# Mutating a nanobody against phosphopantetheine adenylyltransferase

The target is bacterial phosphopantetheine adenylyltransferase.

Target sequence: MGNAVIYPGSFDPPTEGHMNVIERASKVFDRVIVAVAINSTKQSVFTPDERVSLLKKIFKDNASIEVDKFEDRLLVDYAKSKKVNVIIRGLRTVSDYEFENQMSLANRKLAPNIEILFMMAESRYSHFSSSLIKEIARLGGPVEGMLDPSIAKKLKEKLLK

Starting nanobody, numbered sequentially along the chain: QVQLQESGGGSVQAGGSLRLSCVASGSVSGIQFMDWYRQAPGKQRELVAGITRDGRTYYGDFVKGRFTISRDNAKNTVYLQMDSLKPEDTAVYYCAARGRIDFDDYKVYWGHGTQVTVSS

Co-folded model of the target and the binder:
Amino acid sequence: MGNAVIYPGSFDPPTEGHMNVIERASKVFDRVIVAVAINSTKQSVFTPDERVSLLKKIFKDNASIEVDKFEDRLLVDYAKSKKVNVIIRGLRTVSDYEFENQMSLANRKLAPNIEILFMMAESRYSHFSSSLIKEIARLGGPVEGMLDPSIAKKLKEKLLK
Amino acid sequence: QVQLQESGGGSVQAGGSLRLSCVASGSVSGIQFMDWYRQAPGKQRELVAGITRDGRTYYGDFVKGRFTISRDNAKNTVYLQMDSLKPEDTAVYYCAARGRIDFDDYKVYWGHGTQVTVSS
């Protein structure tokens, strides 16, 4: 296998910012594992299977991109299980960097053979987290341009219930 | 959601020992990491030690074997045993708690801190 990377996230829902990182990573690495992280102690809008299905549909024509899920384990333990030594994270803001740096310190101490790389968000996506997008949608605000149109429709349907 | 209460700080002579405790309460089932950080006046907050739910430990480079972190899962409490204390260890020590993987909600819970003062 060539150079592989794991891009982990909740993807609840997948956003245009996530798609941008995945696409850019696929140009640098031979294999990108988009890993849906399941936090069993947190409510999500989309089920893990729904999130995987959305991502697989979007990237169905790109053989470099693989979609997986993992639950209730440390990110570094998941990476070891996939025999992948590189994890990529997106950065949008200074506060994201501070948090990600603290997480990286712990991860490097726990698994020194695993490298964590950061990809800077394009400016047009730097303001939009999944959490913010969900809040905008709950308030009836527009989310087009932040989400794939089909995902935006499904998000609005989920939040009306 | 998660509340953290530190105790055990105080004043000690160089070469002495202190044991810090941090009790977590509230919605603790999602906590995977419990850490100690410290901040001296005019410096950035720095990692002292951390422990995962399954017991793996990690330490800041300056510790050099002088501090030991441990955990009592039944009491949701972490301890920091600090031996061979030096004046440069003088700082406010903060307990922190972090969940498992939550890439959309980077929530770190912080205690209010406990002062450690080491006199020469």

All structures and binding changes described here come from computational assessment of predicted interfaces, not from measurement.

## Step 1

p.Gly30Ala + p.Arg56Gly + p.Tyr59Ile is predicted to render the binder far less potent, so the starting sequence remains the working design. The variant cannot be placed reliably on the target. Gly30 and Tyr59 only graze the target, whereas Arg56 in CDR2 forms a salt bridge with target Asp77 and rests against Leu110. Losing that side chain is a plausible cause, although it is not isolated here.

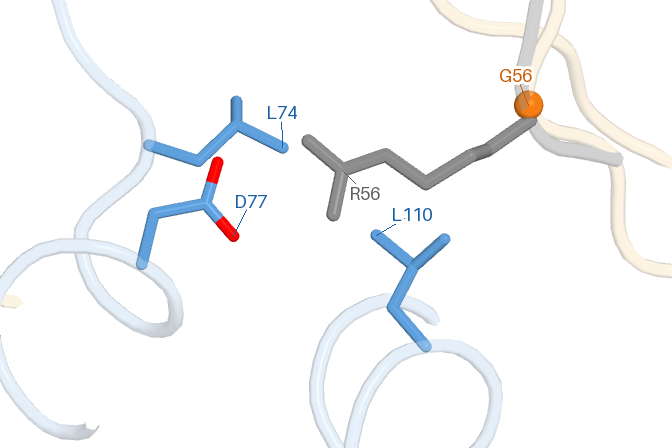
p.Arg56Gly overlaid on the earlier pose, with the old side chain in gray, the new residue in orange, and target Leu74, Asp77 and Leu110 in blue. Dashes in these pictures mark polar contacts in a single prediction; only those that persist from model to model count as bonds in the text.

## Step 2

p.Gly30Tyr + p.Asp104Asn + p.Val108Met yields a binder expected to grip about as firmly as the working design, and is not kept. Tyr30 gains packing against target Thr41, and binder Arg100 picks up target Asn39 and Asp72. In CDR3, however, position 104 loses its backbone hydrogen bond to target Ser131, and position 108 leaves target Phe99. The gains and losses may cancel.

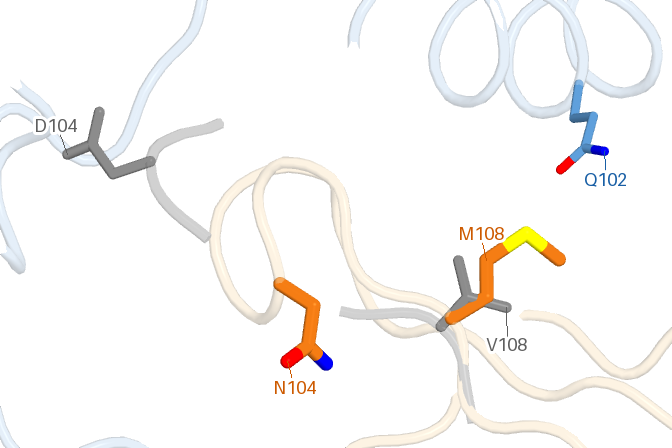
p.Asp104Asn + p.Val108Met with target Gln102, the old binder overlaid on the new pose.

## Step 3

Once p.Gln32Ala + p.Tyr59Arg + p.Asp104Lys is introduced, predicted binding is much as before, and the working design stands. Positions 32 and 59 have little contact to lose. Position 104 again gives up target Ser131, and binder Arg98 leaves target Met103, suggesting that neither contact is essential.

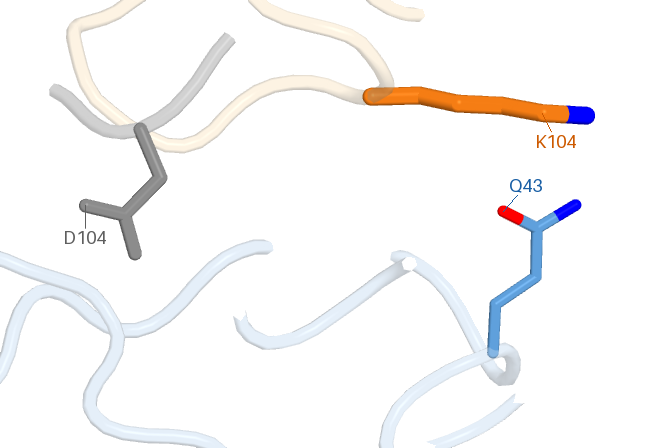
p.Asp104Lys with target Gln43, the old binder overlaid on the new pose.

## Step 4

p.Ser29Gln + p.Tyr58Gly + p.Arg98Lys renders the binder far less potent in the model and is discarded. No dependable complex emerges. Ser29 is peripheral and lysine preserves the charge at 98, but glycine removes a CDR2 ring that lies across target Ala106, Lys109 and Leu110. That lost cover on a target helix is the likeliest explanation.

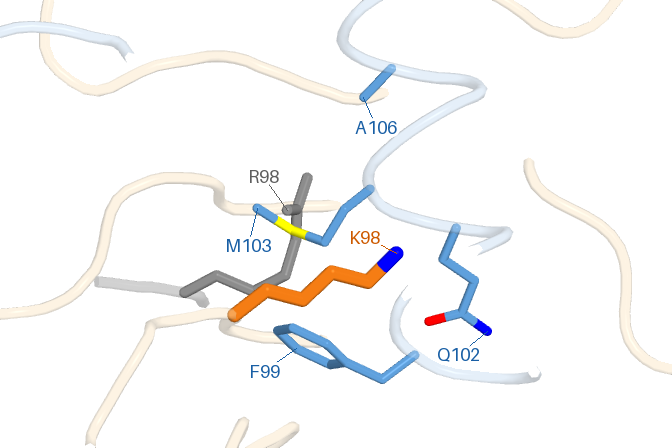
p.Arg98Lys with target Phe99, Gln102, Met103 and Ala106.

## Step 5

p.Phe103Tyr yields a binder whose computed grip roughly matches the working design's, and is not retained. This CDR3 residue still lies against target Arg89 and adds a backbone hydrogen bond to it, while binder Arg100 gains a salt bridge with target Asp72. Such polar contacts may only repay the cost of displacing water.

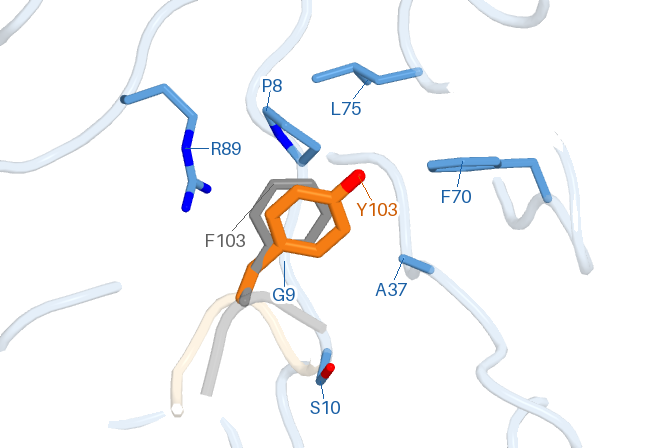
p.Phe103Tyr among target residues including Pro8, Phe70, Leu75 and Arg89.

## Step 6

With p.Arg56Phe in place, the binder is predicted to bind far more loosely, so arginine stays. The model finds no trustworthy binding orientation. Phenylalanine could in principle cover target Leu110 but cannot pair with Asp77, which suggests that the charge at binder position 56 matters.

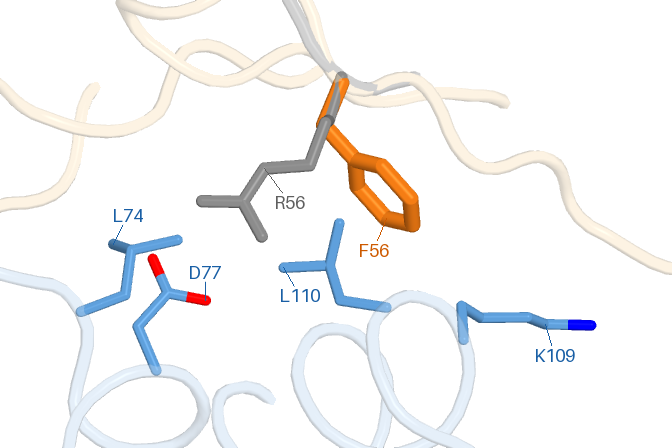
p.Arg56Phe overlaid on the earlier pose, with target Leu74, Asp77, Lys109 and Leu110.

## Step 7

p.Arg56Tyr is expected to render the binder far less potent and is set aside. Its placement is again uncertain. Tyrosine's hydroxyl could donate a hydrogen bond to target Asp77, but a neutral ring apparently cannot replace arginine's flexible, charged side chain.

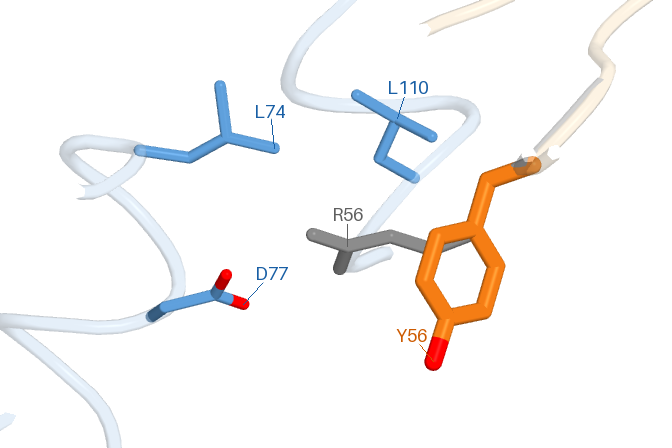
p.Arg56Tyr overlaid on the earlier pose, with target Leu74, Asp77 and Leu110.

## Step 8

p.Ala96Asp yields a binder predicted to grip more firmly, and it becomes the working design. At the base of CDR3, alanine makes no persistent target contact, and aspartate only brushes target Gln102. Binder Arg100 gains packing on target Asn39 and a salt bridge with Asp72, but both also appear in step 2 without net benefit. The contacts therefore do not readily explain the improvement.

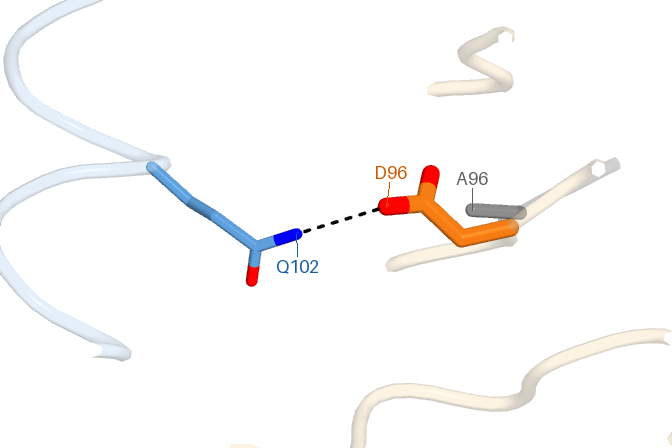
p.Ala96Asp with target Gln102.

## Step 9

Once p.Arg100Gly is introduced, the modelled binder binds more tightly, and the mutation is carried forward. Arg100 in CDR3 lies against target Asn39, Thr41 and Asp72, with a hydrogen bond to Ser40 and a salt bridge to Asp72. Glycine surrenders all of these and merely skims target Phe99 and Met103.

Binder Gln32, Asp102 and Phe103 also lose packing, while Val108 gains target Gln102. Contacts alone do not account for the gain. Glycine's backbone freedom may let the loop settle with less strain.

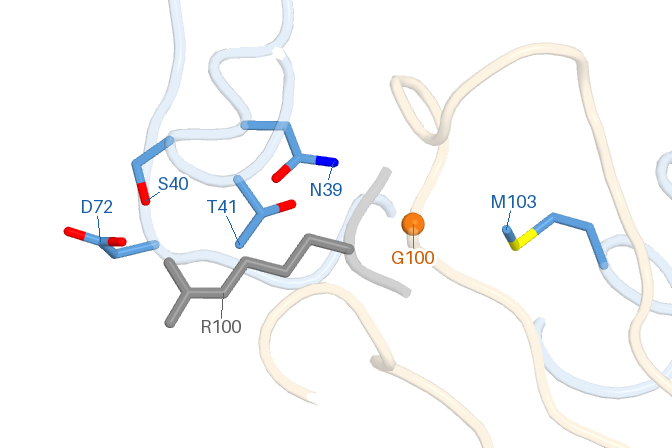
p.Arg100Gly with target Asn39, Ser40, Thr41, Asp72 and Met103.

## Step 10

p.Asp96Ser + p.Arg98Asn + p.Asp104Glu is predicted to render the binder more potent, and all three mutations enter the working design. Ser96 now hydrogen-bonds to target Gln102. Asn98 keeps arginine's packing on target Phe99 and a hydrogen bond to Gln102, though it no longer packs against that glutamine or bonds to its backbone.

Where Asp104 only grazes target Lys42, the longer Glu104 hydrogen-bonds to target Ser10 and Ser130. Binder Asp102 also regains packing on target Lys42. Better-matched polar side chains plausibly explain the gain, but no single mutation can be credited.

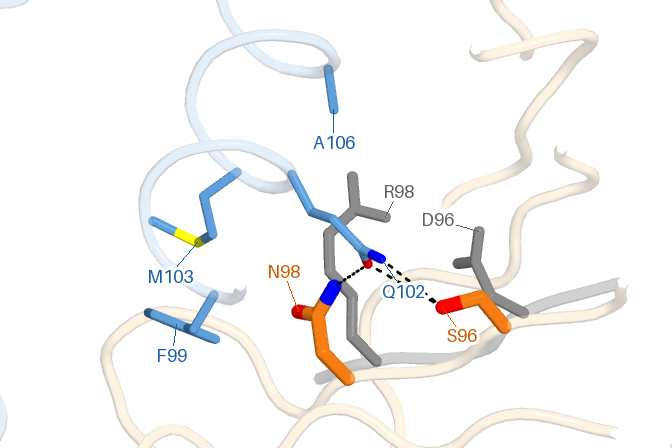
p.Asp96Ser + p.Arg98Asn with target Phe99, Gln102, Met103 and Ala106.

## Step 11

p.Arg56Phe, now made in the updated working design, yields a binder with a weaker computed grip and is rejected. The ring preserves arginine's packing on target Leu74 but loses the salt bridge to Asp77. Binder Asp54 no longer sits near that like-charged aspartate, yet any relief seems insufficient. The penalty is milder than in step 6, though it again points to the value of the positive charge.

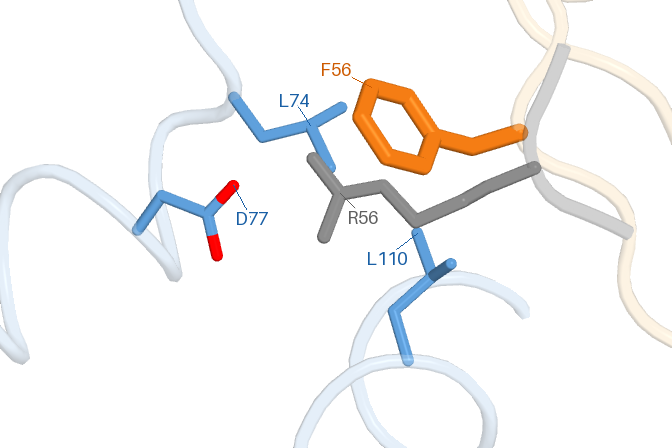
p.Arg56Phe with target Leu74, Asp77 and Leu110.

## Step 12

With p.Ser96Arg + p.Asn98Asp + p.Gly100Leu in place, predicted binding is far looser, and the variant is dropped. Positions 96 and 98 both lose their hydrogen bonds to target Gln102, and Asp98 lies against target Met103 instead of Phe99. Leu100 scarcely reaches target Asn39, and binder Ile101 leaves target Pro8 and Leu75. Added bulk and charge may rearrange CDR3, at a cost that new bonds from Glu104 to target His18 and Arg92 do not offset.

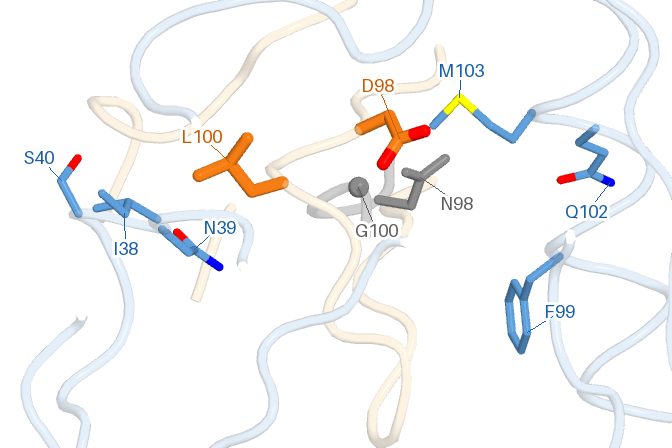
p.Asn98Asp + p.Gly100Leu with target residues including Asn39, Phe99, Gln102 and Met103.

## Step 13

p.Tyr58Asn + p.Gly100Ser + p.Tyr106His renders the modelled binder far less potent and is not kept. Asn58 retains only a glancing contact with target Lys109. The binder shifts, and its Phe33, Tyr37 and Arg56 lose packing on target Ala106, Gln102 and Leu74, respectively. New hydrogen bonds, including Ser100 to target Asn39 and His106 to target Asp96, do not compensate. As in step 4, loss of the Tyr58 ring is a likely but unproven cause.

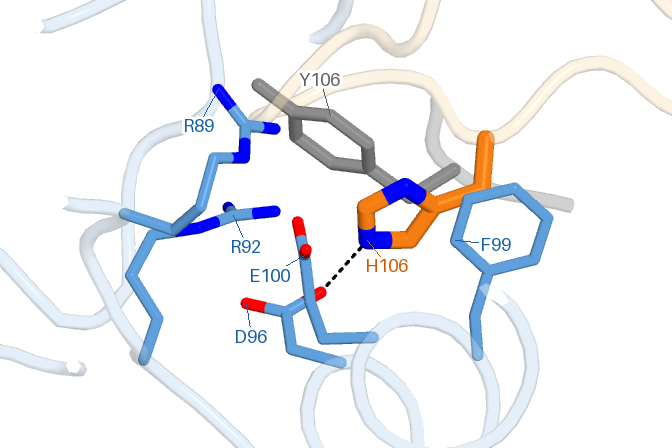
p.Tyr106His with target Arg89, Arg92, Asp96, Phe99 and Glu100.

## Step 14

p.Asp35Leu + p.Thr52Val + p.Ser96Asn yields a binder expected to grip less firmly than the working design, which is retained. Val52, similar in shape to threonine, keeps its packing on target Leu74 and Leu110. More changes around target Gln102: position 35 loses a light contact, position 96 its hydrogen bond and Val108 its packing. Although binder Tyr37 gains a hydrogen bond there, disturbing this network may explain the decline.

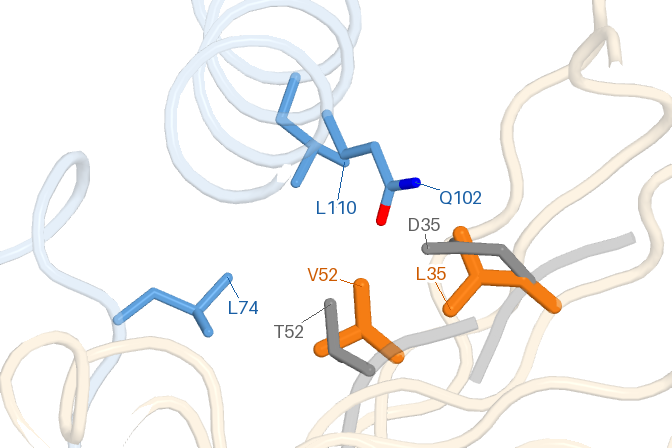
p.Asp35Leu + p.Thr52Val with target Leu74, Gln102 and Leu110.

## Step 15

Once p.Tyr58Gly + p.Ile101Asn + p.Asp102Met is introduced, the binder is predicted to bind far more loosely, and the mutations are discarded. Without a reliable complex, only the former contacts offer clues. Besides removing the Tyr58 ring, the variant puts a polar amide where Ile101 meets target Pro8, Leu75 and Arg89, and removes the charge that pairs Asp102 with target Lys42. Any of these could contribute.

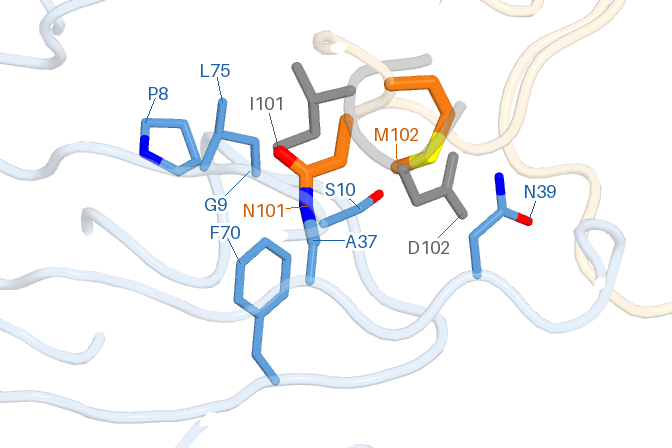
p.Ile101Asn + p.Asp102Met with target residues including Pro8, Ala37, Asn39 and Leu75.

## Step 16

p.Val108Ile renders the binder neither clearly more nor less potent in the prediction, so valine stays. Both side chains lie against target Glu98, Phe99 and Gln102, and the extra carbon finds no new partner. Binder Asn98 loses its hydrogen bond to target Gln102, and Asp102 its packing on target Lys42, without evident net cost.

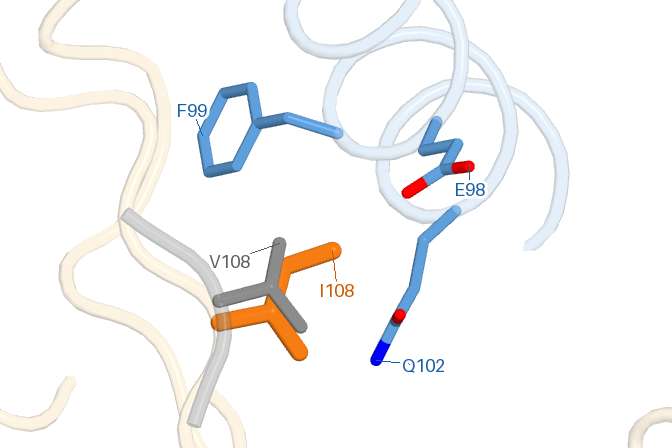
p.Val108Ile with target Glu98, Phe99 and Gln102.

## Step 17

p.Phe33Thr + p.Asn98Asp + p.Ile101Val yields a binder with a far weaker predicted grip and is rejected. No convincing bound arrangement is found. Threonine removes the CDR1 ring covering target Met103 and Ala106, and valine shortens the side chain reaching target Pro8 and Leu75. Asp98, also present in step 12, brings negative charge toward an already acidic target helix. Their effects cannot be separated.

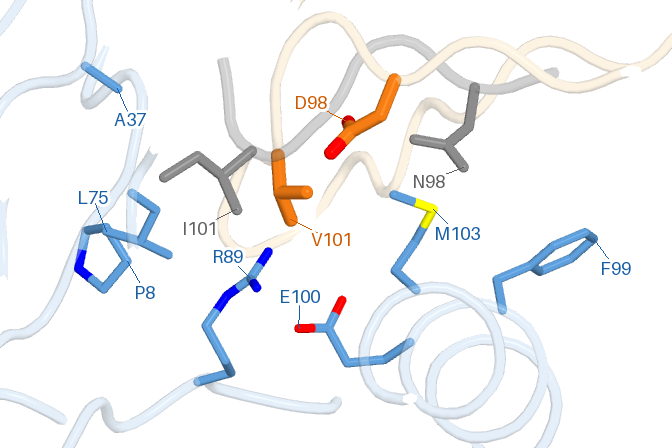
p.Asn98Asp + p.Ile101Val with target residues including Pro8, Leu75, Phe99 and Glu100.

## The design and what the predictions favor

The best design is that of step 10, which carries p.Ala96Ser + p.Arg98Asn + p.Arg100Gly + p.Asp104Glu relative to the start. It is predicted to bind far better than the starting nanobody, with moderate confidence in the modelled interface.

Final sequence: QVQLQESGGGSVQAGGSLRLSCVASGSVSGIQFMDWYRQAPGKQRELVAGITRDGRTYYGDFVKGRFTISRDNAKNTVYLQMDSLKPEDTAVYYCSANGGIDFEDYKVYWGHGTQVTVSS

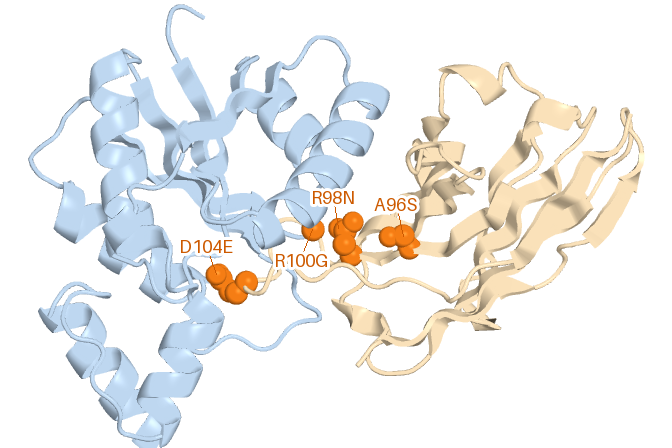
The whole final complex, with the target in pale blue, the binder in pale orange and the side chains that differ from the start as orange spheres.

In CDR2, the predictions favor arginine at 56 to pair with target Asp77, a preference supported by single mutations. They also favor tyrosine at 58 across target Ala106, Lys109 and Leu110, although that evidence comes only from combined mutations. The same caution applies to keeping an aromatic ring at 33, a hydrophobic isoleucine at 101 against target Pro8 and Leu75, and an acid at 102 beside target Lys42.

Elsewhere in CDR3, they favor glycine at 100, together with small, neutral hydrogen-bonding residues at 96 and 98 facing target Gln102 and a glutamate at 104 that reaches target Ser10 and Ser130. Position 108 accepts valine or isoleucine, and position 103 phenylalanine or tyrosine. The predictions argue against neutralizing position 56, stripping the rings at 33 and 58, or crowding positions 96, 98 and 100 together with bulky or charged side chains.